Binder design against an Azorhizobium phasin domain-containing protein

The target is a phasin domain-containing protein from Azorhizobium.

Target sequence: MLTSPSRVRRMAMSDAFAFTNQWQDNLRAFQQNLLKLHPGAGPLAWPMSAVQSFWVETPLEVATHLQKFTAGQVQAQLNLFTDLSREDGPANLASKELAFLQQSAMAWNTEWLEIASLIQTKLLSAAQKPAEPGVEPYPLQRAA

Starting minibinder sequence: PPFANFGFELVLAVRLPLIREALRLLRRARRRERRRRHGHGHHGHDDARRDRERAKIILLTAFALENFFFFFSFA

Folding the sequences together gives this model.
Amino acid sequence: MLTSPSRVRRMAMSDAFAFTNQWQDNLRAFQQNLLKLHPGAGPLAWPMSAVQSFWVETPLEVATHLQKFTAGQVQAQLNLFTDLSREDGPANLASKELAFLQQSAMAWNTEWLEIASLIQTKLLSAAQKPAEPGVEPYPLQRAA
Amino acid sequence: PPFANFGFELVLAVRLPLIREALRLLRRARRRERRRRHGHGHHGHDDARRDRERAKIILLTAFALENFFFFFSFA
């Protein structure tokens, strides 16, 4: 009764629209930061040390971030269950579960945006590593 | 990418019965523990413990379903 299909669909469509806008903004910001790099900063031009650091550091940081977030989600589920064990009535169970799933959808979207930003930061850091000495295809200017 | 409208009804339909069953088992375990204190026999401890253990397994299943659903919703 409190979890009618039409209400669930309306809330999911609203969240989907907001999530799409957040991801578009994240990618546009990443594109702007890429444009601030000098023209030879592409991944084919990275020194091997940058490639190796990216592939070691990035998975570890992603795994750590996700582990911390997932542990927090387990705790939130335990808190919900504790609240449900104190409450009476089947109507409260369904409405509290729906509210928790809505909050979880928002939290997981934020988590994936933060992971995307983490990866983007590692990519930009790798792209800013110095080129091999003695190569001068471009002026070595600070990008404004 | 947005796909929350796809899975909310499914996750709720699967998770809600699991939560309901875990609550039922914990309430039954509390009743069995009270009956033991009133002298209904020593087997009440073992029955209540089994109910709590089953409830924990059900809760872990429900928590894992929520975590995996949302984790893979991005992928």

All structures and all effects of mutations described here are computed predictions, not measurements.

The first candidate changes the binder from R to Y at position 20, in helix 1, where the arginine rests against target L93. When this mutation is introduced into the starting design, predicted binding is essentially unchanged. The tyrosine keeps L93 and adds target P90, apparently to no advantage, so the starting design remains the current lead.

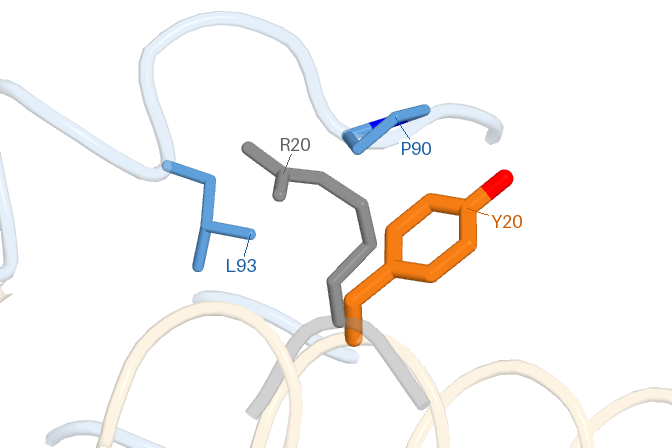
R to Y at position 20 beside target P90 and L93, with the old side chain gray, the new one orange and target residues blue. The close-ups each come from a single predicted structure, whose polar contacts are dashed; some don't hold up in repeat predictions, and the text doesn't count them.

F to L at position 70 alters a helix 2 residue lying against target L101, S104, A105 and W108. Following this mutation, the target is predicted to be bound worse than by the current lead. Leucine no longer reaches L101, suggesting that this patch needs the breadth of a ring.

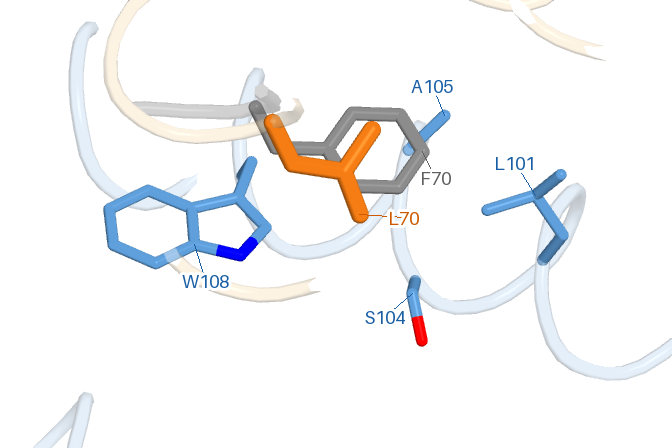
F to L at position 70, with target L101, S104, A105 and W108.

Next door, F to M at position 71 replaces a ring that contacts target L66, W108 and W112. In its presence, modelled binding appears unaffected. Methionine gives up L66 but stays against W108, with a backbone hydrogen bond to W112, so a ring seems optional here.

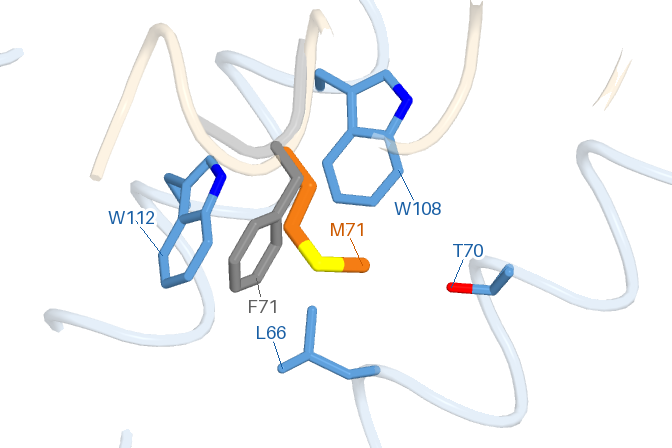
F to M at position 71, with target L66, W108 and W112.

One candidate pairs V to P at position 11 with E to R at position 66. The valine touches target L101, while the glutamate hydrogen bonds to target Q77 and S104 and meets F100. When both are introduced, predicted binding stays about the same. Proline keeps L101, and arginine hydrogen bonds to target Q73 and S104. These partners are uncharged, which may explain why a charge reversal is tolerated.

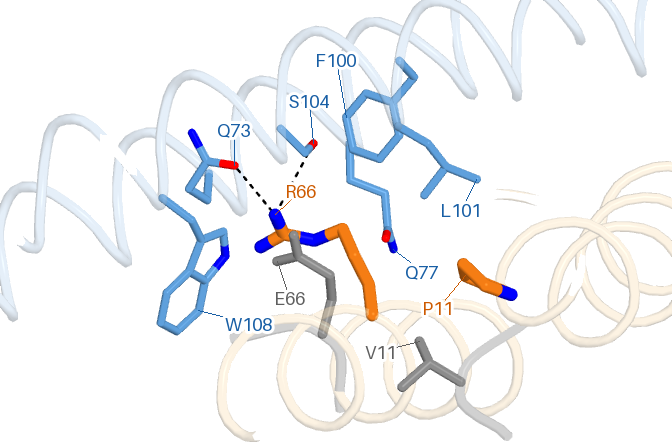
V to P at position 11 and E to R at position 66, with target Q73, Q77, L101 and S104.

L to R at position 59 changes a helix 2 residue in contact with target F81. Following this mutation, the target is expected to be bound far worse than by the current lead. The binder can no longer be placed reliably, plausibly because a charge has entered a hydrophobic contact.

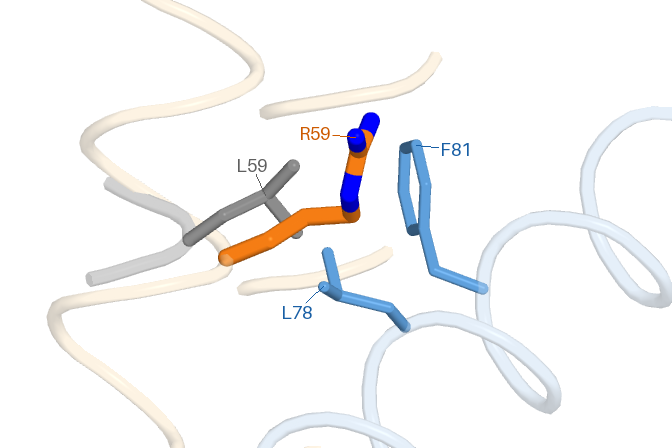
L to R at position 59, overlaid on the earlier pose beside target L78 and F81.

Another candidate combines R to G at position 15, L to K at position 23 and E to D at position 66. Binder R15 forms a salt bridge with target E97 and a hydrogen bond with Q77, binder L23 covers target F81, L84 and S85, and binder E66 bonds to target Q77 and S104. In their presence, modelled binding appears greatly diminished, and no dependable complex emerges. The missing salt bridge or a lysine among hydrophobic residues could be responsible, but the effects cannot be separated.

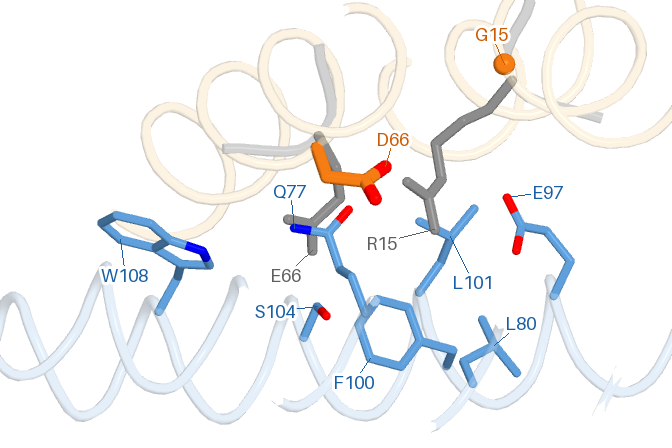
R to G at position 15 and E to D at position 66, overlaid on the earlier pose with target Q77, E97 and S104.

N to Q at position 5 lengthens a loop residue that touches target A12. When it is introduced, predicted binding hardly moves. Glutamine only grazes target R9, A12 and M13, as might be expected of a peripheral position.

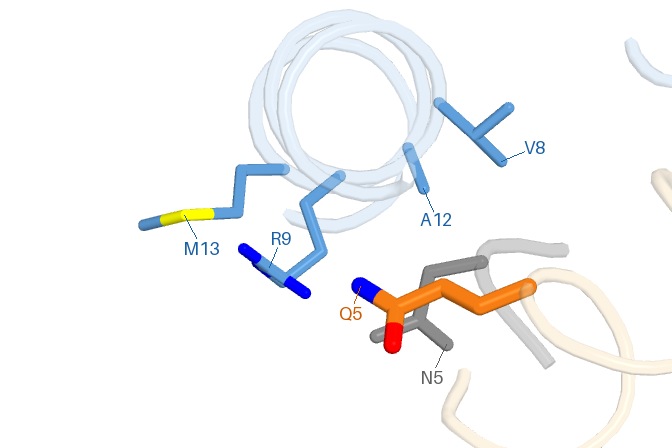
N to Q at position 5, with target R9, A12 and M13.

L to Q at position 16 comes with L to D at position 59. The first leucine sits against target L93, A94 and E97, the second against target F81. Following these mutations, the target is predicted to be bound far worse, and the binder's placement becomes uncertain. Both hydrophobic contacts turn polar, so neither can be singled out, although the result echoes that of arginine at position 59.

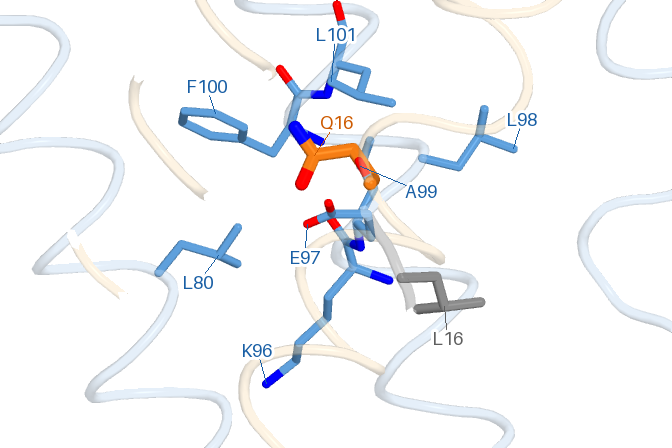
L to Q at position 16, overlaid on the earlier pose near target E97, L98 and L101.

P to I at position 2 and R to A at position 20 replace residues touching target A16 and L93, respectively. In their presence, computed binding appears unaffected. Isoleucine makes no lasting contact and alanine just brushes L93, which binder I19 now reaches. Neither original side chain seems essential.

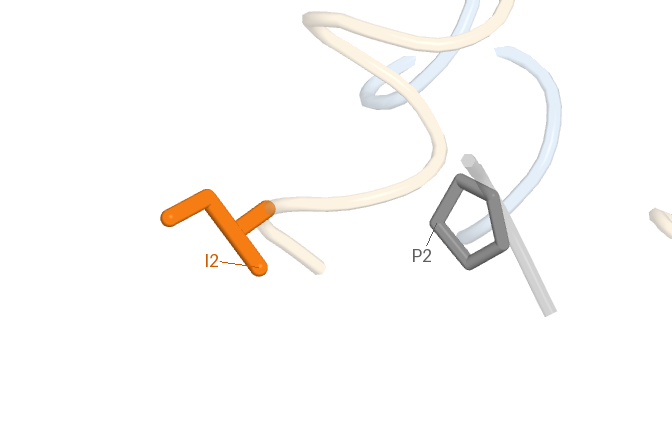
P to I at position 2, with the old binder overlaid on the new pose and no target residue close enough to draw.

A helix 1 candidate carries E to K at position 9, I to S at position 19 and R to E at position 20. The glutamate forms a salt bridge with target R9, the isoleucine touches target F81, and the arginine meets target L93. When these are introduced, predicted binding is weakened, with no trustworthy pose to inspect. Lost hydrophobic cover or either charge reversal might contribute.

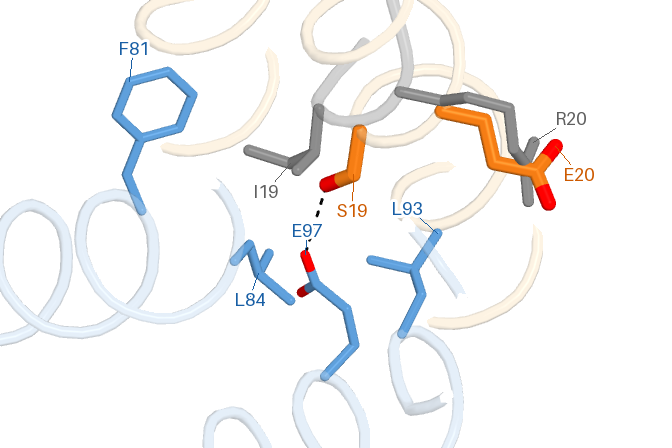
I to S at position 19 and R to E at position 20, with target F81, L84, L93 and E97.

L to F at position 16 is paired with R to P at position 27. The leucine contacts target L93, A94 and E97, whereas the arginine only skims target L84 and E87. Following these mutations, the target is expected to be bound worse than by the current lead. Phenylalanine loses L93 and proline has no stable partner. The ring may fit poorly, or proline may disturb helix 1.

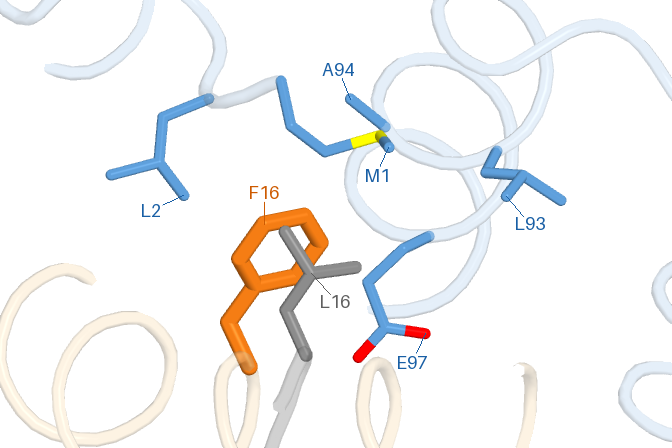
L to F at position 16, with target L93, A94 and E97.

The next candidate has P to S at position 2, F to Y at position 63 and F to H at position 71. The old residues touch target A16, target Q77 and L78, and target L66, W108 and W112, respectively. In the presence of these mutations, modelled binding appears diminished. Serine loses contact, tyrosine shifts from L78 toward target T70, Q73 and V74, and histidine keeps only W112. Poorer hydrophobic contact along helix 2 is a possible cause.

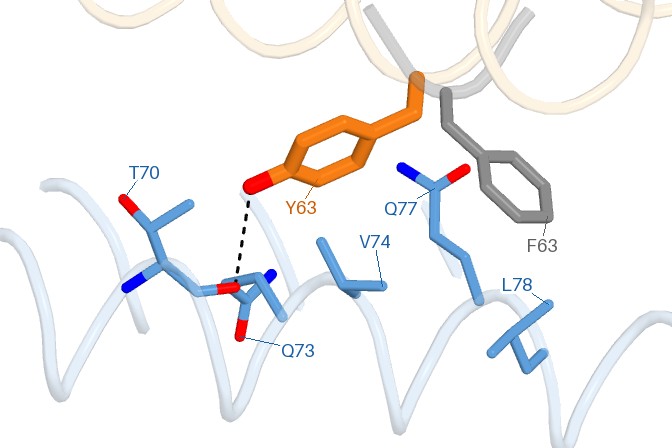
F to Y at position 63, with target T70, Q73, V74, Q77 and L78.

L to H at position 16 alone replaces the leucine lying against target L93, A94 and E97. When it is introduced, predicted binding is weakened. Histidine hydrogen bonds to E97 but leaves L93 and A94. Together with the glutamine and phenylalanine candidates, this suggests a preference for an aliphatic side chain that reaches L93.

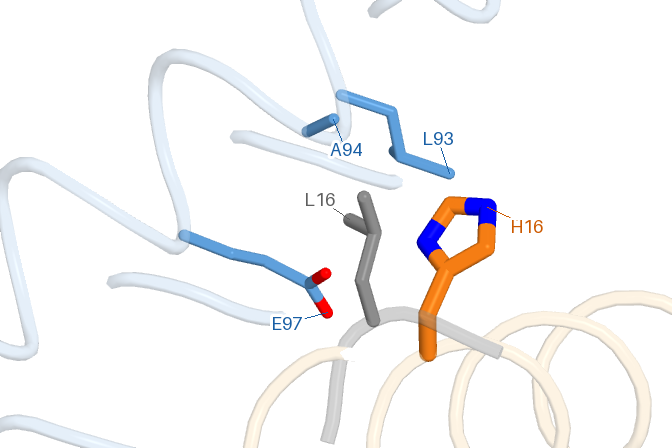
L to H at position 16, with target L93, A94 and E97.

P to S at position 2 and F to H at position 71 return, now with E to S at position 66. The proline touches target A16, the phenylalanine target L66, W108 and W112, and the glutamate target Q77, F100 and S104. Following these mutations, the target is predicted to be bound about as well as by the current lead. Binder S2 is disengaged, S66 keeps a hydrogen bond to target Q77, and binder H71 meets both tryptophans. This points to tyrosine at position 63 as the earlier problem, unless S66 compensates here.

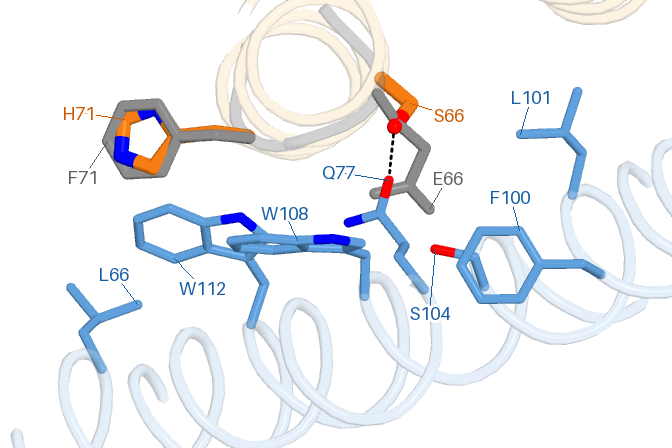
E to S at position 66 and F to H at position 71, with target Q77, S104, W108 and W112.

R to Y at position 15 replaces the arginine that bonds to target E97 and Q77. In its presence, computed binding appears sharply diminished, and the binder finds no convincing position. Tyrosine cannot form the salt bridge, and neither could the earlier glycine, so that charge pairing is probably central.

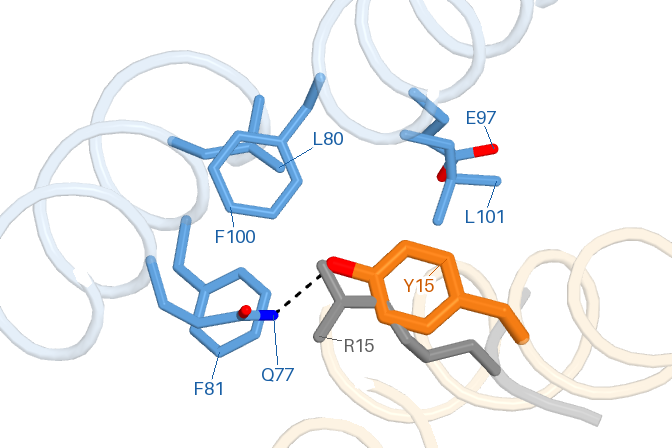
R to Y at position 15, overlaid on the earlier pose with target Q77 and E97.

L to R at position 12 changes a helix 1 residue resting against target E97 and L101. When it is introduced, predicted binding is improved, and this candidate becomes the current lead. Arginine lies along target L98 and L101, and binder E66 gains a hydrogen bond to target Q73. Arginine's long stem may preserve hydrophobic contact while its charge suits nearby E97, though no new salt bridge is seen.

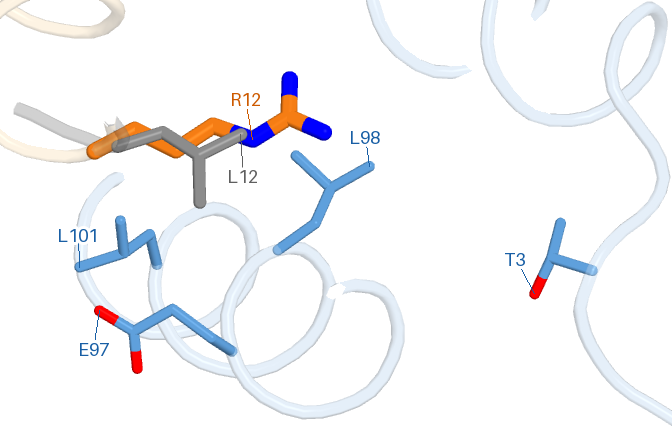
L to R at position 12, with target E97, L98 and L101.

E to S at position 66 is now combined with N to Q at position 67. In the current lead, the glutamate hydrogen bonds to target Q73, Q77 and S104, and the asparagine touches target W108. Following these mutations, the target is expected to be bound better, and both are carried forward. Serine has only faint contact with target F100 and L101, while glutamine meets Q73 and hydrogen bonds to S104 and W108. The longer amide may take over the polar role as serine makes room, but the glutamine is not tested alone.

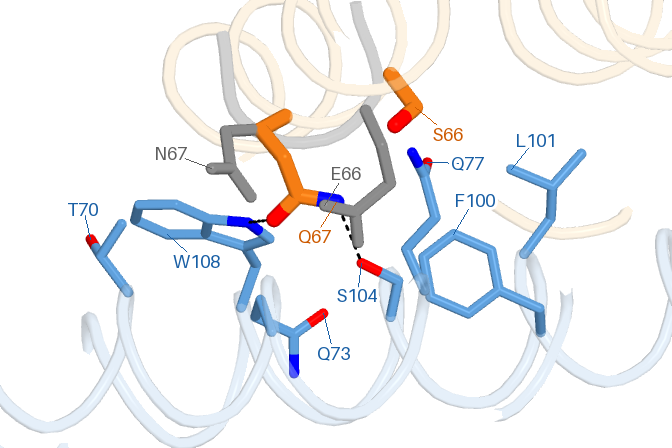
E to S at position 66 and N to Q at position 67, with target Q73, S104 and W108.

A further candidate brings L to I at position 26, A to L at position 64 and F to D at position 74. The leucine touches target F81, the alanine has no consistent partner, and the phenylalanine contacts target F19, A105, W108, N109 and W112. In their presence, modelled binding appears enhanced, and all three join the current lead. Isoleucine keeps F81, binder L64 stays off the target, and aspartate hydrogen bonds to the N109 backbone while still touching W112. Binder R27 and R30 also gain hydrogen bonds to target L84 and S85, respectively. These polar links may explain the gain, which cannot be assigned to one mutation.

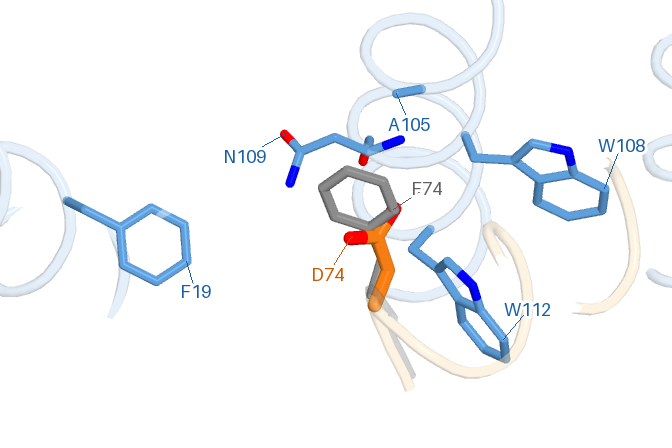
F to D at position 74, with target F19, A105, W108, N109 and W112.

I to M at position 19 alters a residue that now rests against target L93. When it is introduced, predicted binding is essentially unchanged, and the current lead stands. Methionine makes only light contacts around target F81, L84 and L93, apparently no better than isoleucine's.

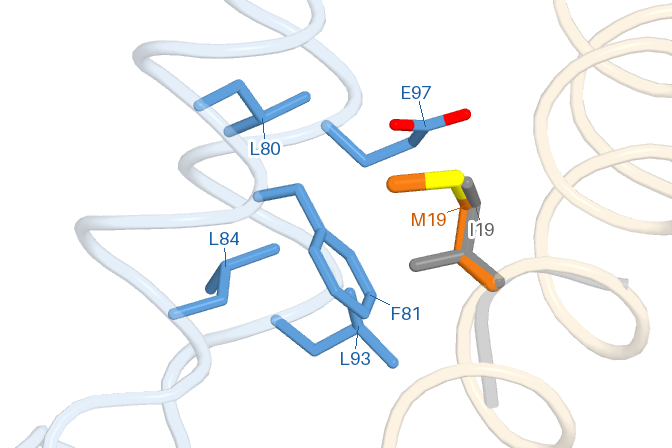
I to M at position 19, with target L80, F81, L84, L93 and E97.

The best design overall carries R12, I26, L64, S66, Q67 and D74. It is predicted to bind far better than the starting design, with a confidently modelled interface.

Final sequence: PPFANFGFELVRAVRLPLIREALRLIRRARRRERRRRHGHGHHGHDDARRDRERAKIILLTAFLLSQFFFFFSDA

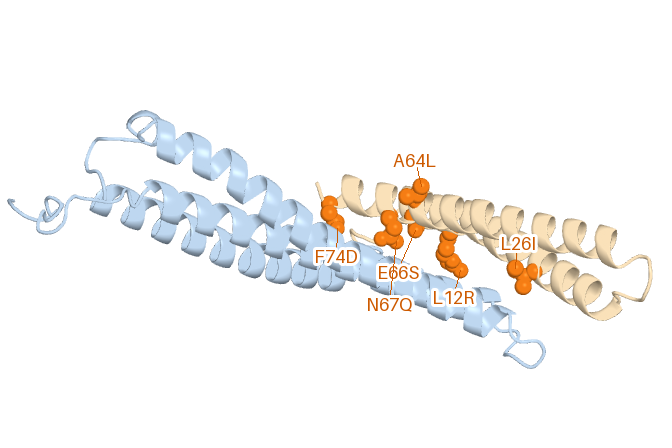
The final complex, with the target pale blue, the binder pale orange and side chains that differ from the start as orange spheres.

The predictions favor two binder helices that cover the target's hydrophobic helical surface and add well-placed polar contacts. The clearest preferences are arginine at position 15 for target E97 and Q77, leucine at 59 for target F81, leucine at 16 for target L93, and phenylalanine at 70 for the patch from target L101 to W108. Binder A22, L23 and I26 complete the cover of target F81, and binder F63 lies along target T70 to Q77.

Arginine is also favored at position 12, beside target L98 and L101. Glutamine at 67 and aspartate at 74 supply hydrogen bonds to target S104, W108 and N109, though each is supported only in combination with other mutations. Positions 2, 5, 20, 66 and 71 tolerate some variety. The predictions argue against removing the charge at 15, adding one at 59, placing polar residues at 16 or shrinking the ring at 70, and, less certainly, against tyrosine at 63.